# Shaping an antibody against a PepSY domain

How does an antibody grip a surface that offers so few large nonpolar side chains? The site on this PepSY domain-containing protein from Hyphomicrobiales is an alanine-rich helix with neighbouring loops, bordered by charged residues. Every structure and binding outcome here comes from computation, not from experiment.

Target sequence: MRVITSTAILVLSTLPALADRAVTEDERAKLVAAAQAEGCSGGKFEMDEDDQQFEVDDAVCADGKKYDLKFDMQMKLKRKNLD

Starting antibody, heavy and light variable domains: VH: QVQLVQSGAEVKKPGSSVKVSCKASGGTSDFYYIGWVRQAPGQGLEWVGSVFFFTDRTNYARKFQGRVTITADKSSNIAYMELTSLRFEDTAVYYCARSQLNFDYEDSIFRLDGNQVWGQGTTVTVSS VL: QSALTQPPSASGSPGQSVTISCTGTYNDIGRYNYVSWYQQHAGKVPKLMIFEVSKRPSGVPDRFSGSKSGNTASLTVSGLQAEDEADYYCSSGTYNPGTLVFGGGTKLTVL

A model of the two together, with the target as the first chain:
Amino acid sequence: MRVITSTAILVLSTLPALADRAVTEDERAKLVAAAQAEGCSGGKFEMDEDDQQFEVDDAVCADGKKYDLKFDMQMKLKRKNLD
Amino acid sequence: QVQLVQSGAEVKKPGSSVKVSCKASGGTSDFYYIGWVRQAPGQGLEWVGSVFFFTDRTNYARKFQGRVTITADKSSNIAYMELTSLRFEDTAVYYCARSQLNFDYEDSIFRLDGNQVWGQGTTVTVSS
Amino acid sequence: QSALTQPPSASGSPGQSVTISCTGTYNDIGRYNYVSWYQQHAGKVPKLMIFEVSKRPSGVPDRFSGSKSGNTASLTVSGLQAEDEADYYCSSGTYNPGTLVFGGGTKLTVL
């Protein structure tokens, strides 16, 4: 029996759920370009580590309404939902 | 200095398809549109569609929806325009044009920078 | 999508000014600032002369100017020269991003 695993298990058992992270400056520029191609601007940019996707929350689009946008790692639009 | 080189002239029969290529060289940025514009003999310019090279987002003129497919190959910097169900009226010179975008740090948006390059044109002739 | 309306021809003498109009709808011209102007000499590829209503690409002389009022955009060529004889096309982006529509073209003759 390896007792040292108890401490390692406690560390592993306390691993936080993956959460959204801030985007880098390079990722931000790419997301601005991708959102503009969809007619949208502004909003908050995040990376969802669990879903491996980029999120643009509260983007204002051509109809003047706010949308939440989701892009894949290749910056292709996955979803556009009305906020 | 960006250059656009298009594939060579095509002679096609009605009902067939044509695929024209447009290779960009000399650029370092993927933040550009490739637009496709045609000009029938003695006629004006007509927009066919575009692709945003960075995201592969495409847009087509309503007249061509269902018959045109525009694609982009980022690894080779080649755009393609394929037009199907060819008619005599599709006889034209087909141009590709690149419209460059740059990031505006003050407004945090991409803007056209006025740098636009045209390919030499590809003549497509549809005849029996 | 609506075609933009241009006069089929325009003319002027060397040194004069000529203005070419481009009329569309509110959604084609009035609402957004995406008007461009192209010059095409016979047998040549088009060249961008004006973008975003009034901006000149690098290398375009300042005697080419663009403006817009309501649903009508205008290209003004001042100090007219023989080499300005060409076809001129307006274009505009529509309310759908990445889309475009052209005018029918204007043949400019320098007399």
């Amino acid at each position: 029996m390896r007792v040292i695993t108890s401490t390692a298990i406690l560390v592993l058992s306390t691993l936080p759920a993956l959460a959204d992270r801030a985007v880098t400056e390079d990722e931000r520029a790419k997301l601005v370009a991708a959102a503009q191609a969809e007619g949208c601007s502004g909003g908050k940019f995040e990376m969802d580590e669990d879903d491996q996707q980029f999120e643009v929350d509260d983007a204002v689009c051509a109809d003047g309404k706010k949308y939440d946008l989701k892009f894949d790692m290749q910056m292709k639009l996955k979803r556009k939902n009305l906020d | 200095q960006v250059q656009l080189v298009q594939s060579g002239a095509e002679v096609k029969k009605p009902g067939s398809s044509v695929k024209v290529s447009c290779k960009a060289s000399g650029g370092t940025s993927d933040f550009y549109y490739i637009g496709w514009v045609r000009q029938a003999p003695g006629q004006g310019l007509e927009w066919v569609g575009s692709v945003f090279f960075f995201t592969d987002r495409t847009n087509y003129a309503r007249k061509f929806q269902g018959r045109v497919t525009i694609t982009a190959d980022k690894s080779s910097n080649i755009a393609y325009m394929e037009l199907t169900s060819l008619r005599f009226e599709d006889t034209a010179v087909y141009y590709c044009a690149r419209s460059q975008l740059n990031f505006d740090y003050e407004d945090s948006i991409f803007r056209l920078d006025g740098n636009q390059v045209w390919g030499q044109g590809t003549t497509v002739t549809v005849s029996s | 999508q609506s075609a933009l309306t241009q006069p089929p021809s325009a003319s002027g003498s060397p040194g004069q000014s000529v203005t070419i109009s481009c009329t569309g709808t509110y959604n084609d011209i009035g609402r957004y600032n995406y008007v461009s102007w192209y010059q095409q000499h016979a047998g040549k590829v088009p060249k961008l002369m004006i973008f975003e209503v009034s901006k000149r690409p690098s290398g375009v002389p300042d005697r080419f100017s663009g403006s817009k009022s309501g649903n009508t955009a205008s290209l003004t060529v001042s100090g007219l020269q023989a080499e300005d004889e060409a076809d001129y096309y307006c274009s505009s982006g529509t309310y759908n991003p990445g889309t475009l529509v052209f005018g029918g073209g204007t043949k400019l003759t320098v007399l």

Numbering runs sequentially along each chain, without an antibody numbering scheme. Antibody residues are marked heavy or light. Each round modifies the current lead, initially the starting antibody, and is compared with it.

## Round 1

Q: What follows from heavy p.Phe54Asp (CDR-H2) with light p.Pro97His (CDR-L3)?

A: The variant is predicted to bind far worse. Heavy Phe54 normally rests against target Lys30, Ala33 and Met75, and light Pro97 against target Ala37 and Gly39. The variant has no reliable placement. Polar replacements may suit these largely nonpolar contacts poorly, though neither is tested alone.

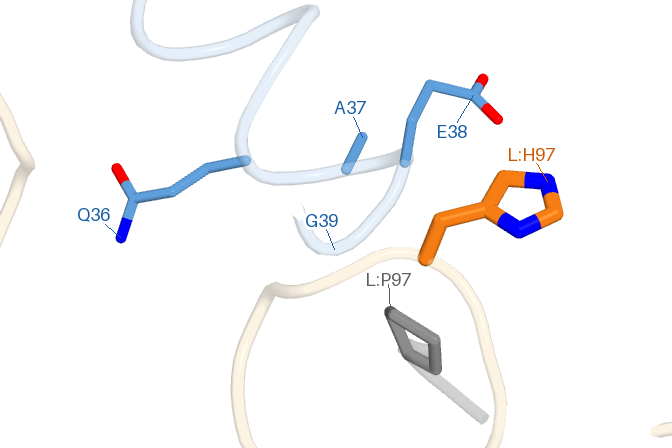
Light p.Pro97His near target Gln36, Ala37, Glu38 and Gly39, with the old side chain gray, the new one orange and target residues blue. Throughout, dashed lines are the polar contacts of just the one model drawn; only those that persist from model to model count as bonds in the text.

## Round 2

Q: How do heavy p.Phe52Gly and p.Thr55His (CDR-H2) fare with heavy p.Ser108Phe (CDR-H3)?

A: Predicted binding is worse, and the arrangement becomes uncertain. Glycine removes the ring covering target Ala33 and Ala37. Larger residues replace heavy Thr55, beside target Ala34 and Met75, and heavy Ser108, which grazes target Val32. A cavity or crowding could be responsible.

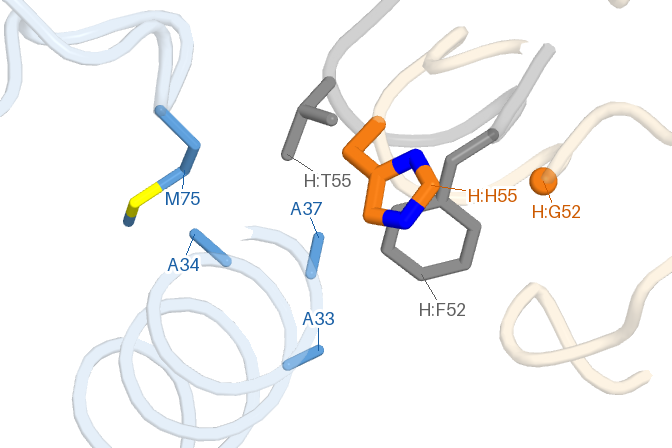
Heavy p.Thr55His and p.Phe52Gly with target Ala33, Ala34, Ala37 and Met75.

## Round 3

Q: What about heavy p.Phe31Val and p.Tyr33His, both in CDR-H1?

A: Together they are predicted to bind far worse. In the current lead, heavy Phe31 meets target Ala33 and heavy Tyr33 brushes target Ala37. Smaller side chains may leave the helix less covered, but no dependable model shows this.

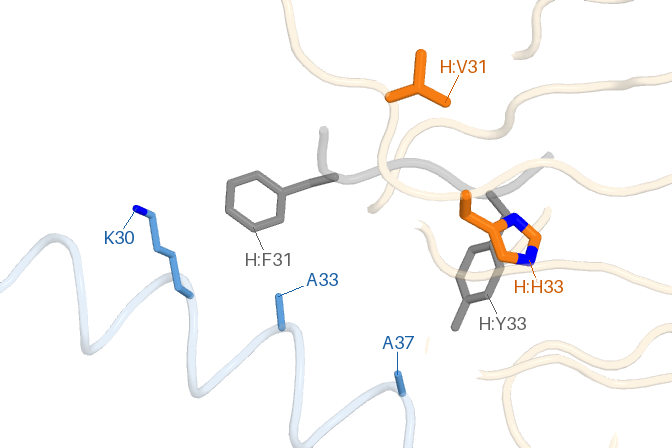
Heavy p.Phe31Val and p.Tyr33His, overlaid on the earlier pose, with target Lys30, Ala33 and Ala37.

## Round 4

Q: What does heavy p.Ile109Met do in CDR-H3?

A: Predicted binding is about the same. Isoleucine only skims target Val32 and Gln36. Flexible methionine settles against Gln36, but heavy Phe103 loses its contact with target Val32, perhaps cancelling the gain. The current lead stays.

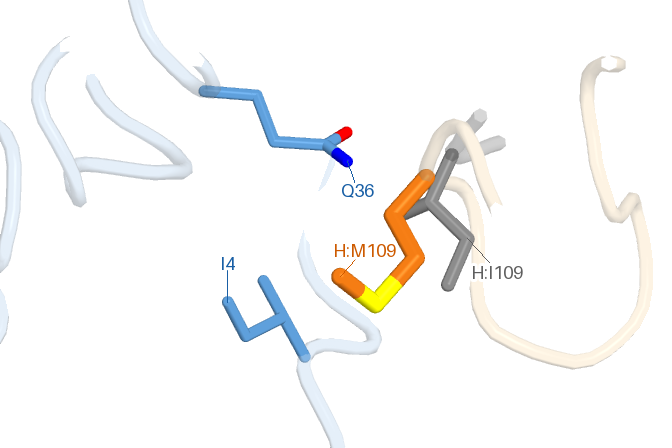
Heavy p.Ile109Met with target Ile4 and Gln36, the old binder overlaid on the new pose.

## Round 5

Q: How do heavy p.Asp56Glu and p.Arg57Lys play out in CDR-H2?

A: This pair is predicted to bind better and becomes the current lead. Both salt bridges survive, heavy 56 to target Lys76 and heavy 57 to target Glu38, although glutamate lacks aspartate's additional packing against Lys76. Altered reach may improve the geometry, but the contacts do not explain the gain.

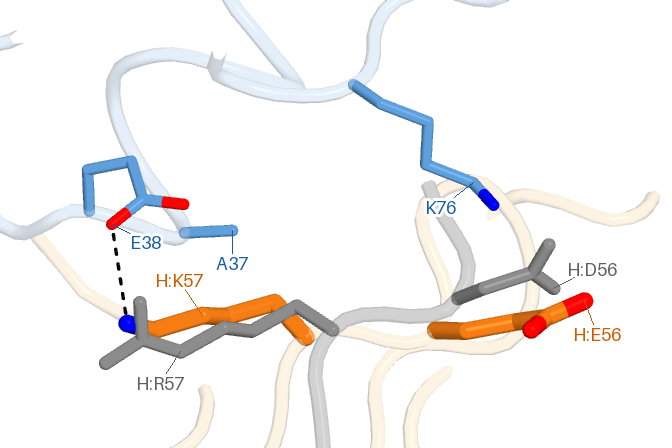
Heavy p.Arg57Lys and p.Asp56Glu with target Ala37, Glu38 and Lys76.

## Round 6

Q: What happens with heavy p.Thr55Trp in CDR-H2?

A: Far worse binding is predicted. Threonine fits against target Ala34, whereas tryptophan yields no trustworthy complex. The space beside the helix is probably too tight for its double ring.

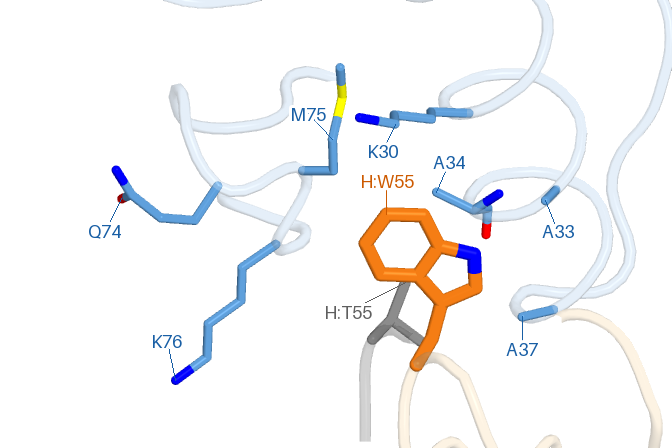
Heavy p.Thr55Trp amid target Lys30, Ala33, Ala34, Ala37 and Met75.

## Round 7

Q: What comes of heavy p.Phe52Val (CDR-H2) with heavy p.Tyr105Pro and p.Phe110Trp (CDR-H3)?

A: The trio is predicted to bind far worse, with no settled position. Heavy Phe52 ordinarily covers target Ala33 and Ala37. Heavy Phe110 lies across target Ala29, Val32 and Ala33, with a backbone hydrogen bond to Gln36. Resizing either could spoil the fit. Heavy Tyr105 has no lasting target contact, but proline might distort its loop.

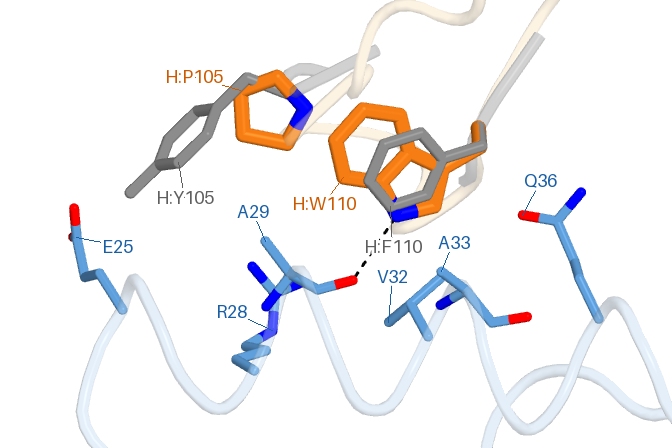
Heavy p.Phe110Trp and p.Tyr105Pro with target Arg28, Ala29, Val32, Ala33 and Gln36.

## Round 8

Q: And heavy p.Phe52Gly combined with heavy p.Phe110Tyr?

A: Predicted binding is far worse, and the docking is unreliable. One ring over the target's alanines disappears, while the other gains a hydroxyl near nonpolar target Ala29, Val32 and Ala33. Either could be costly.

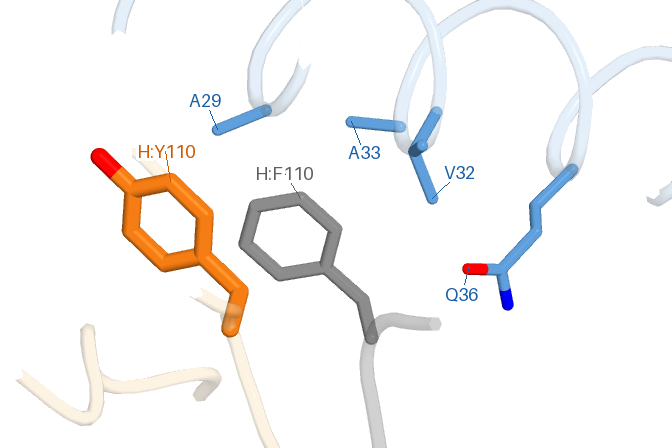
Heavy p.Phe110Tyr, overlaid on the earlier pose, with target Ala29, Val32, Ala33 and Gln36.

## Round 9

Q: What is the effect of heavy p.Ser108Asp in CDR-H3?

A: The design is predicted to bind better, and aspartate is carried forward. In the current lead, serine hydrogen-bonds to target Arg28. Aspartate nestles against that arginine and forms a salt bridge, so charge pairing is the likely benefit.

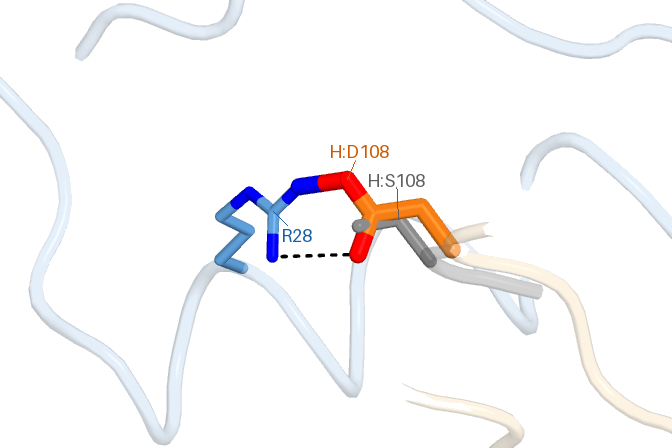
Heavy p.Ser108Asp with target Arg28.

## Round 10

Q: How does heavy p.Asp108Glu fare alongside light p.Arg31Ala (CDR-L1)?

A: The combination is predicted to bind worse. Glutamate keeps the salt bridge to target Arg28 but loses the close packing. Light Ala31 cannot make arginine's hydrogen bond to the backbone of target Ala62. Either loss may matter.

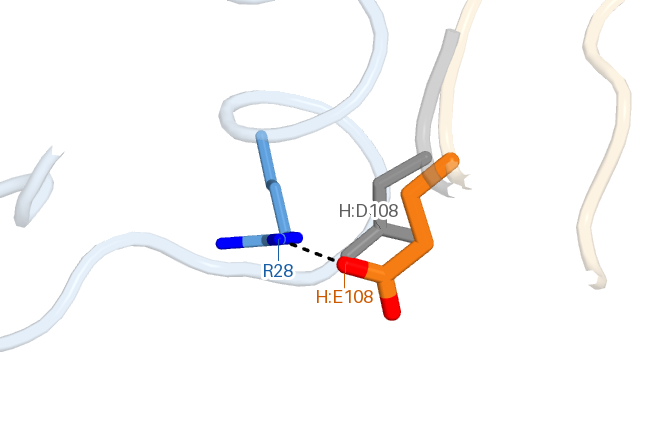
Heavy p.Asp108Glu with target Arg28.

## Round 11

Q: What results from heavy p.Phe54Asn with light p.Arg31Thr?

A: The prediction is far worse binding, without a credible pose. Asparagine puts a polar amide where a ring meets target Lys30, Ala33 and Met75. Threonine is probably too short to reach the backbone of target Ala62.

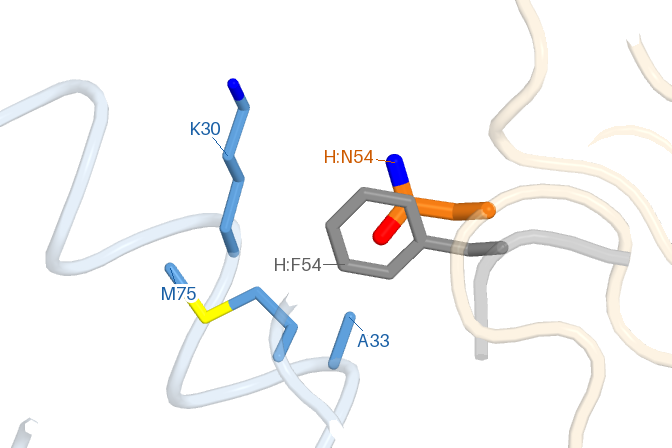
Heavy p.Phe54Asn with target Lys30, Ala33 and Met75.

## Round 12

Q: What about heavy p.Phe54Leu, p.Phe103Val and p.Asp108Asn together?

A: They are predicted to bind far worse, leaving the placement unresolved. Leucine reshapes the contact with target Lys30, Ala33 and Met75, valine shortens the side chain meeting target Val32, and asparagine removes the charge facing target Arg28. This round alone cannot separate their effects.

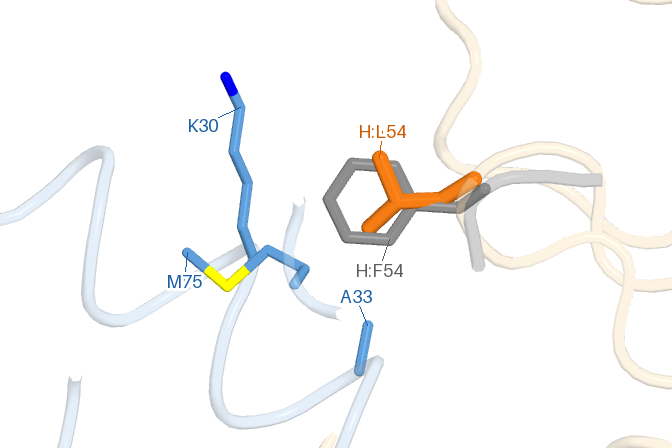
Heavy p.Phe54Leu with target Lys30, Ala33 and Met75.

## Round 13

Q: What does heavy p.Phe54Leu do by itself?

A: It is predicted to bind better and joins the current lead. Leucine gives up target Ala33 but keeps Lys30 and Met75. Heavy Phe31 gains contacts with target Ala29 and Lys30, and heavy Thr55 with target Met75. A smaller hydrophobic residue may let its neighbours sit closer. The loss in round 12 therefore probably involves the other two substitutions.

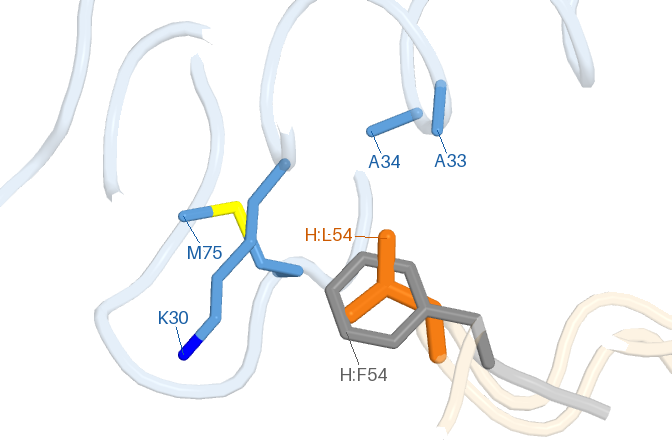
Heavy p.Phe54Leu with target Lys30, Ala33, Ala34 and Met75.

## Round 14

Q: How does heavy p.Leu54Thr compare?

A: Far worse binding is predicted, and no convincing complex forms. Shorter, more polar threonine probably cannot replace leucine against target Met75 and the hydrocarbon stem of Lys30. That agrees with the aspartate and asparagine variants here.

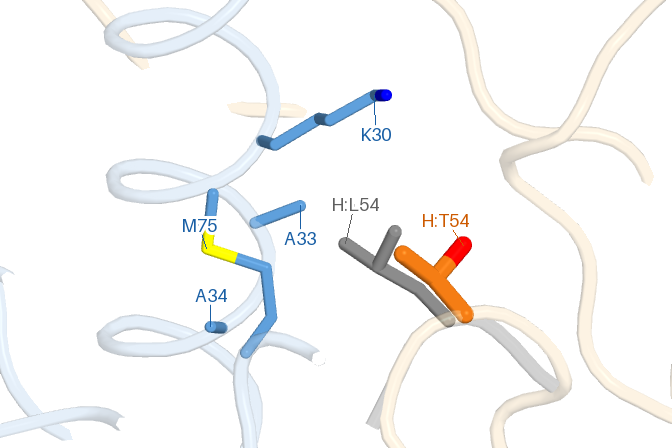
Heavy p.Leu54Thr with target Lys30, Ala33, Ala34 and Met75.

## Round 15

Q: What follows from heavy p.Thr55Ser, p.Lys57Arg and p.Phe103Tyr?

A: The set is predicted to bind better, so all three are kept. Serine retains target Ala34 but loses Met75. Arginine preserves the contacts with target Ala37 and Glu38, salt bridge included. Tyrosine trades target Val32 for a hydrogen bond to Arg28. Heavy Glu56 also gains packing against target Lys76, and light Asn96 a hydrogen bond to the backbone of target Ala37. No single substitution can take the credit.

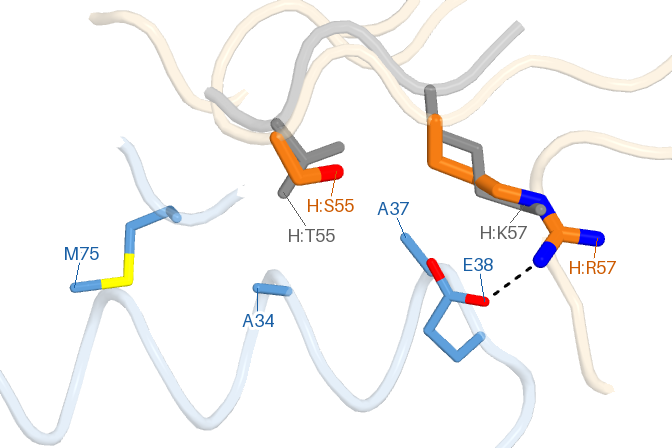
Heavy p.Thr55Ser and p.Lys57Arg with target Ala34, Ala37, Glu38 and Met75.

## Round 16

Q: What happens with heavy p.Tyr33Pro and light p.Pro97Val?

A: This variant is predicted to bind far worse, and its orientation is doubtful. The original residues only graze target Ala37 and Gln36, respectively, so contacts explain little. Adding one proline and removing another may alter the loop shapes.

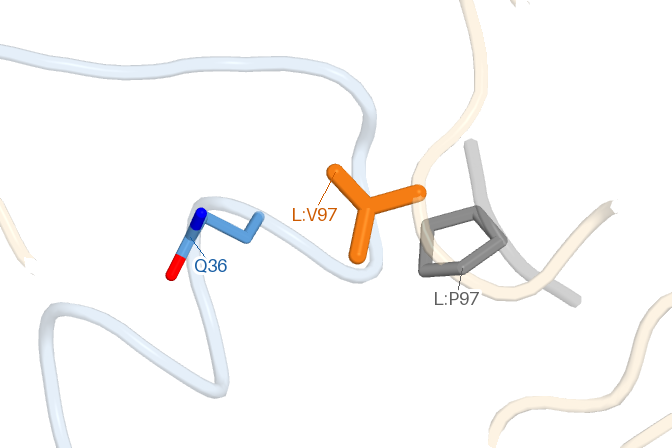
Light p.Pro97Val with target Gln36.

## Round 17

Q: What is the effect of heavy p.Arg57Asn?

A: Predicted binding is far worse. Asparagine still touches target Ala37, but offers Glu38 a hydrogen bond in place of a salt bridge. Light Tyr95 gains a backbone hydrogen bond to target Gln36, apparently too little to compensate. Since lysine and arginine both serve here, positive charge probably matters.

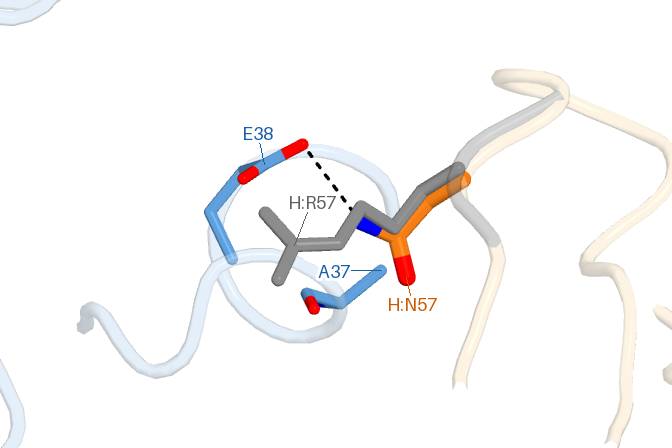
Heavy p.Arg57Asn with target Ala37 and Glu38.

## What this target wants

The best design comes from round 15. It has a confidently modelled interface and is predicted to bind far better than the starting antibody. It carries heavy p.Phe54Leu, p.Thr55Ser, p.Asp56Glu, p.Phe103Tyr and p.Ser108Asp.

Final sequence: VH: QVQLVQSGAEVKKPGSSVKVSCKASGGTSDFYYIGWVRQAPGQGLEWVGSVFFLSERTNYARKFQGRVTITADKSSNIAYMELTSLRFEDTAVYYCARSQLNYDYEDDIFRLDGNQVWGQGTTVTVSS VL: QSALTQPPSASGSPGQSVTISCTGTYNDIGRYNYVSWYQQHAGKVPKLMIFEVSKRPSGVPDRFSGSKSGNTASLTVSGLQAEDEADYYCSSGTYNPGTLVFGGGTKLTVL

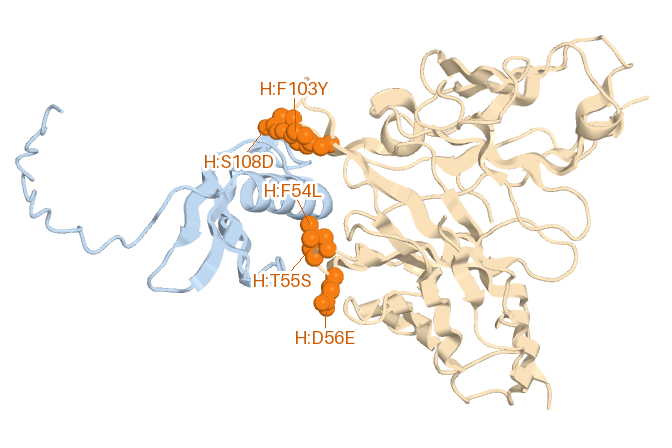
The final complex, with the target pale blue, the binder pale orange and side chains that differ from the start as orange spheres.

The predictions favor a nonpolar centre. Heavy Phe31, Phe52 and Phe110 cover the helix around target Ala33, although their replacements are tested only in combinations. Heavy 54 does best with leucine against target Lys30 and Met75, and heavy 55 with a small residue beside target Ala34.

Around that centre, they favor complementary charges: an acid at heavy 56 for target Lys76, a base at heavy 57 for target Glu38, and aspartate at heavy 108 for target Arg28, which heavy Tyr103 also hydrogen-bonds. Light Arg31, light Asn96 and heavy framework Lys74 add hydrogen bonds to the target backbone.

The predictions argue against short polar residues at heavy 54, bulk at heavy 55 and loss of charge at heavy 57. Less conclusively, they discourage replacing the central phenylalanines or adding and removing loop prolines.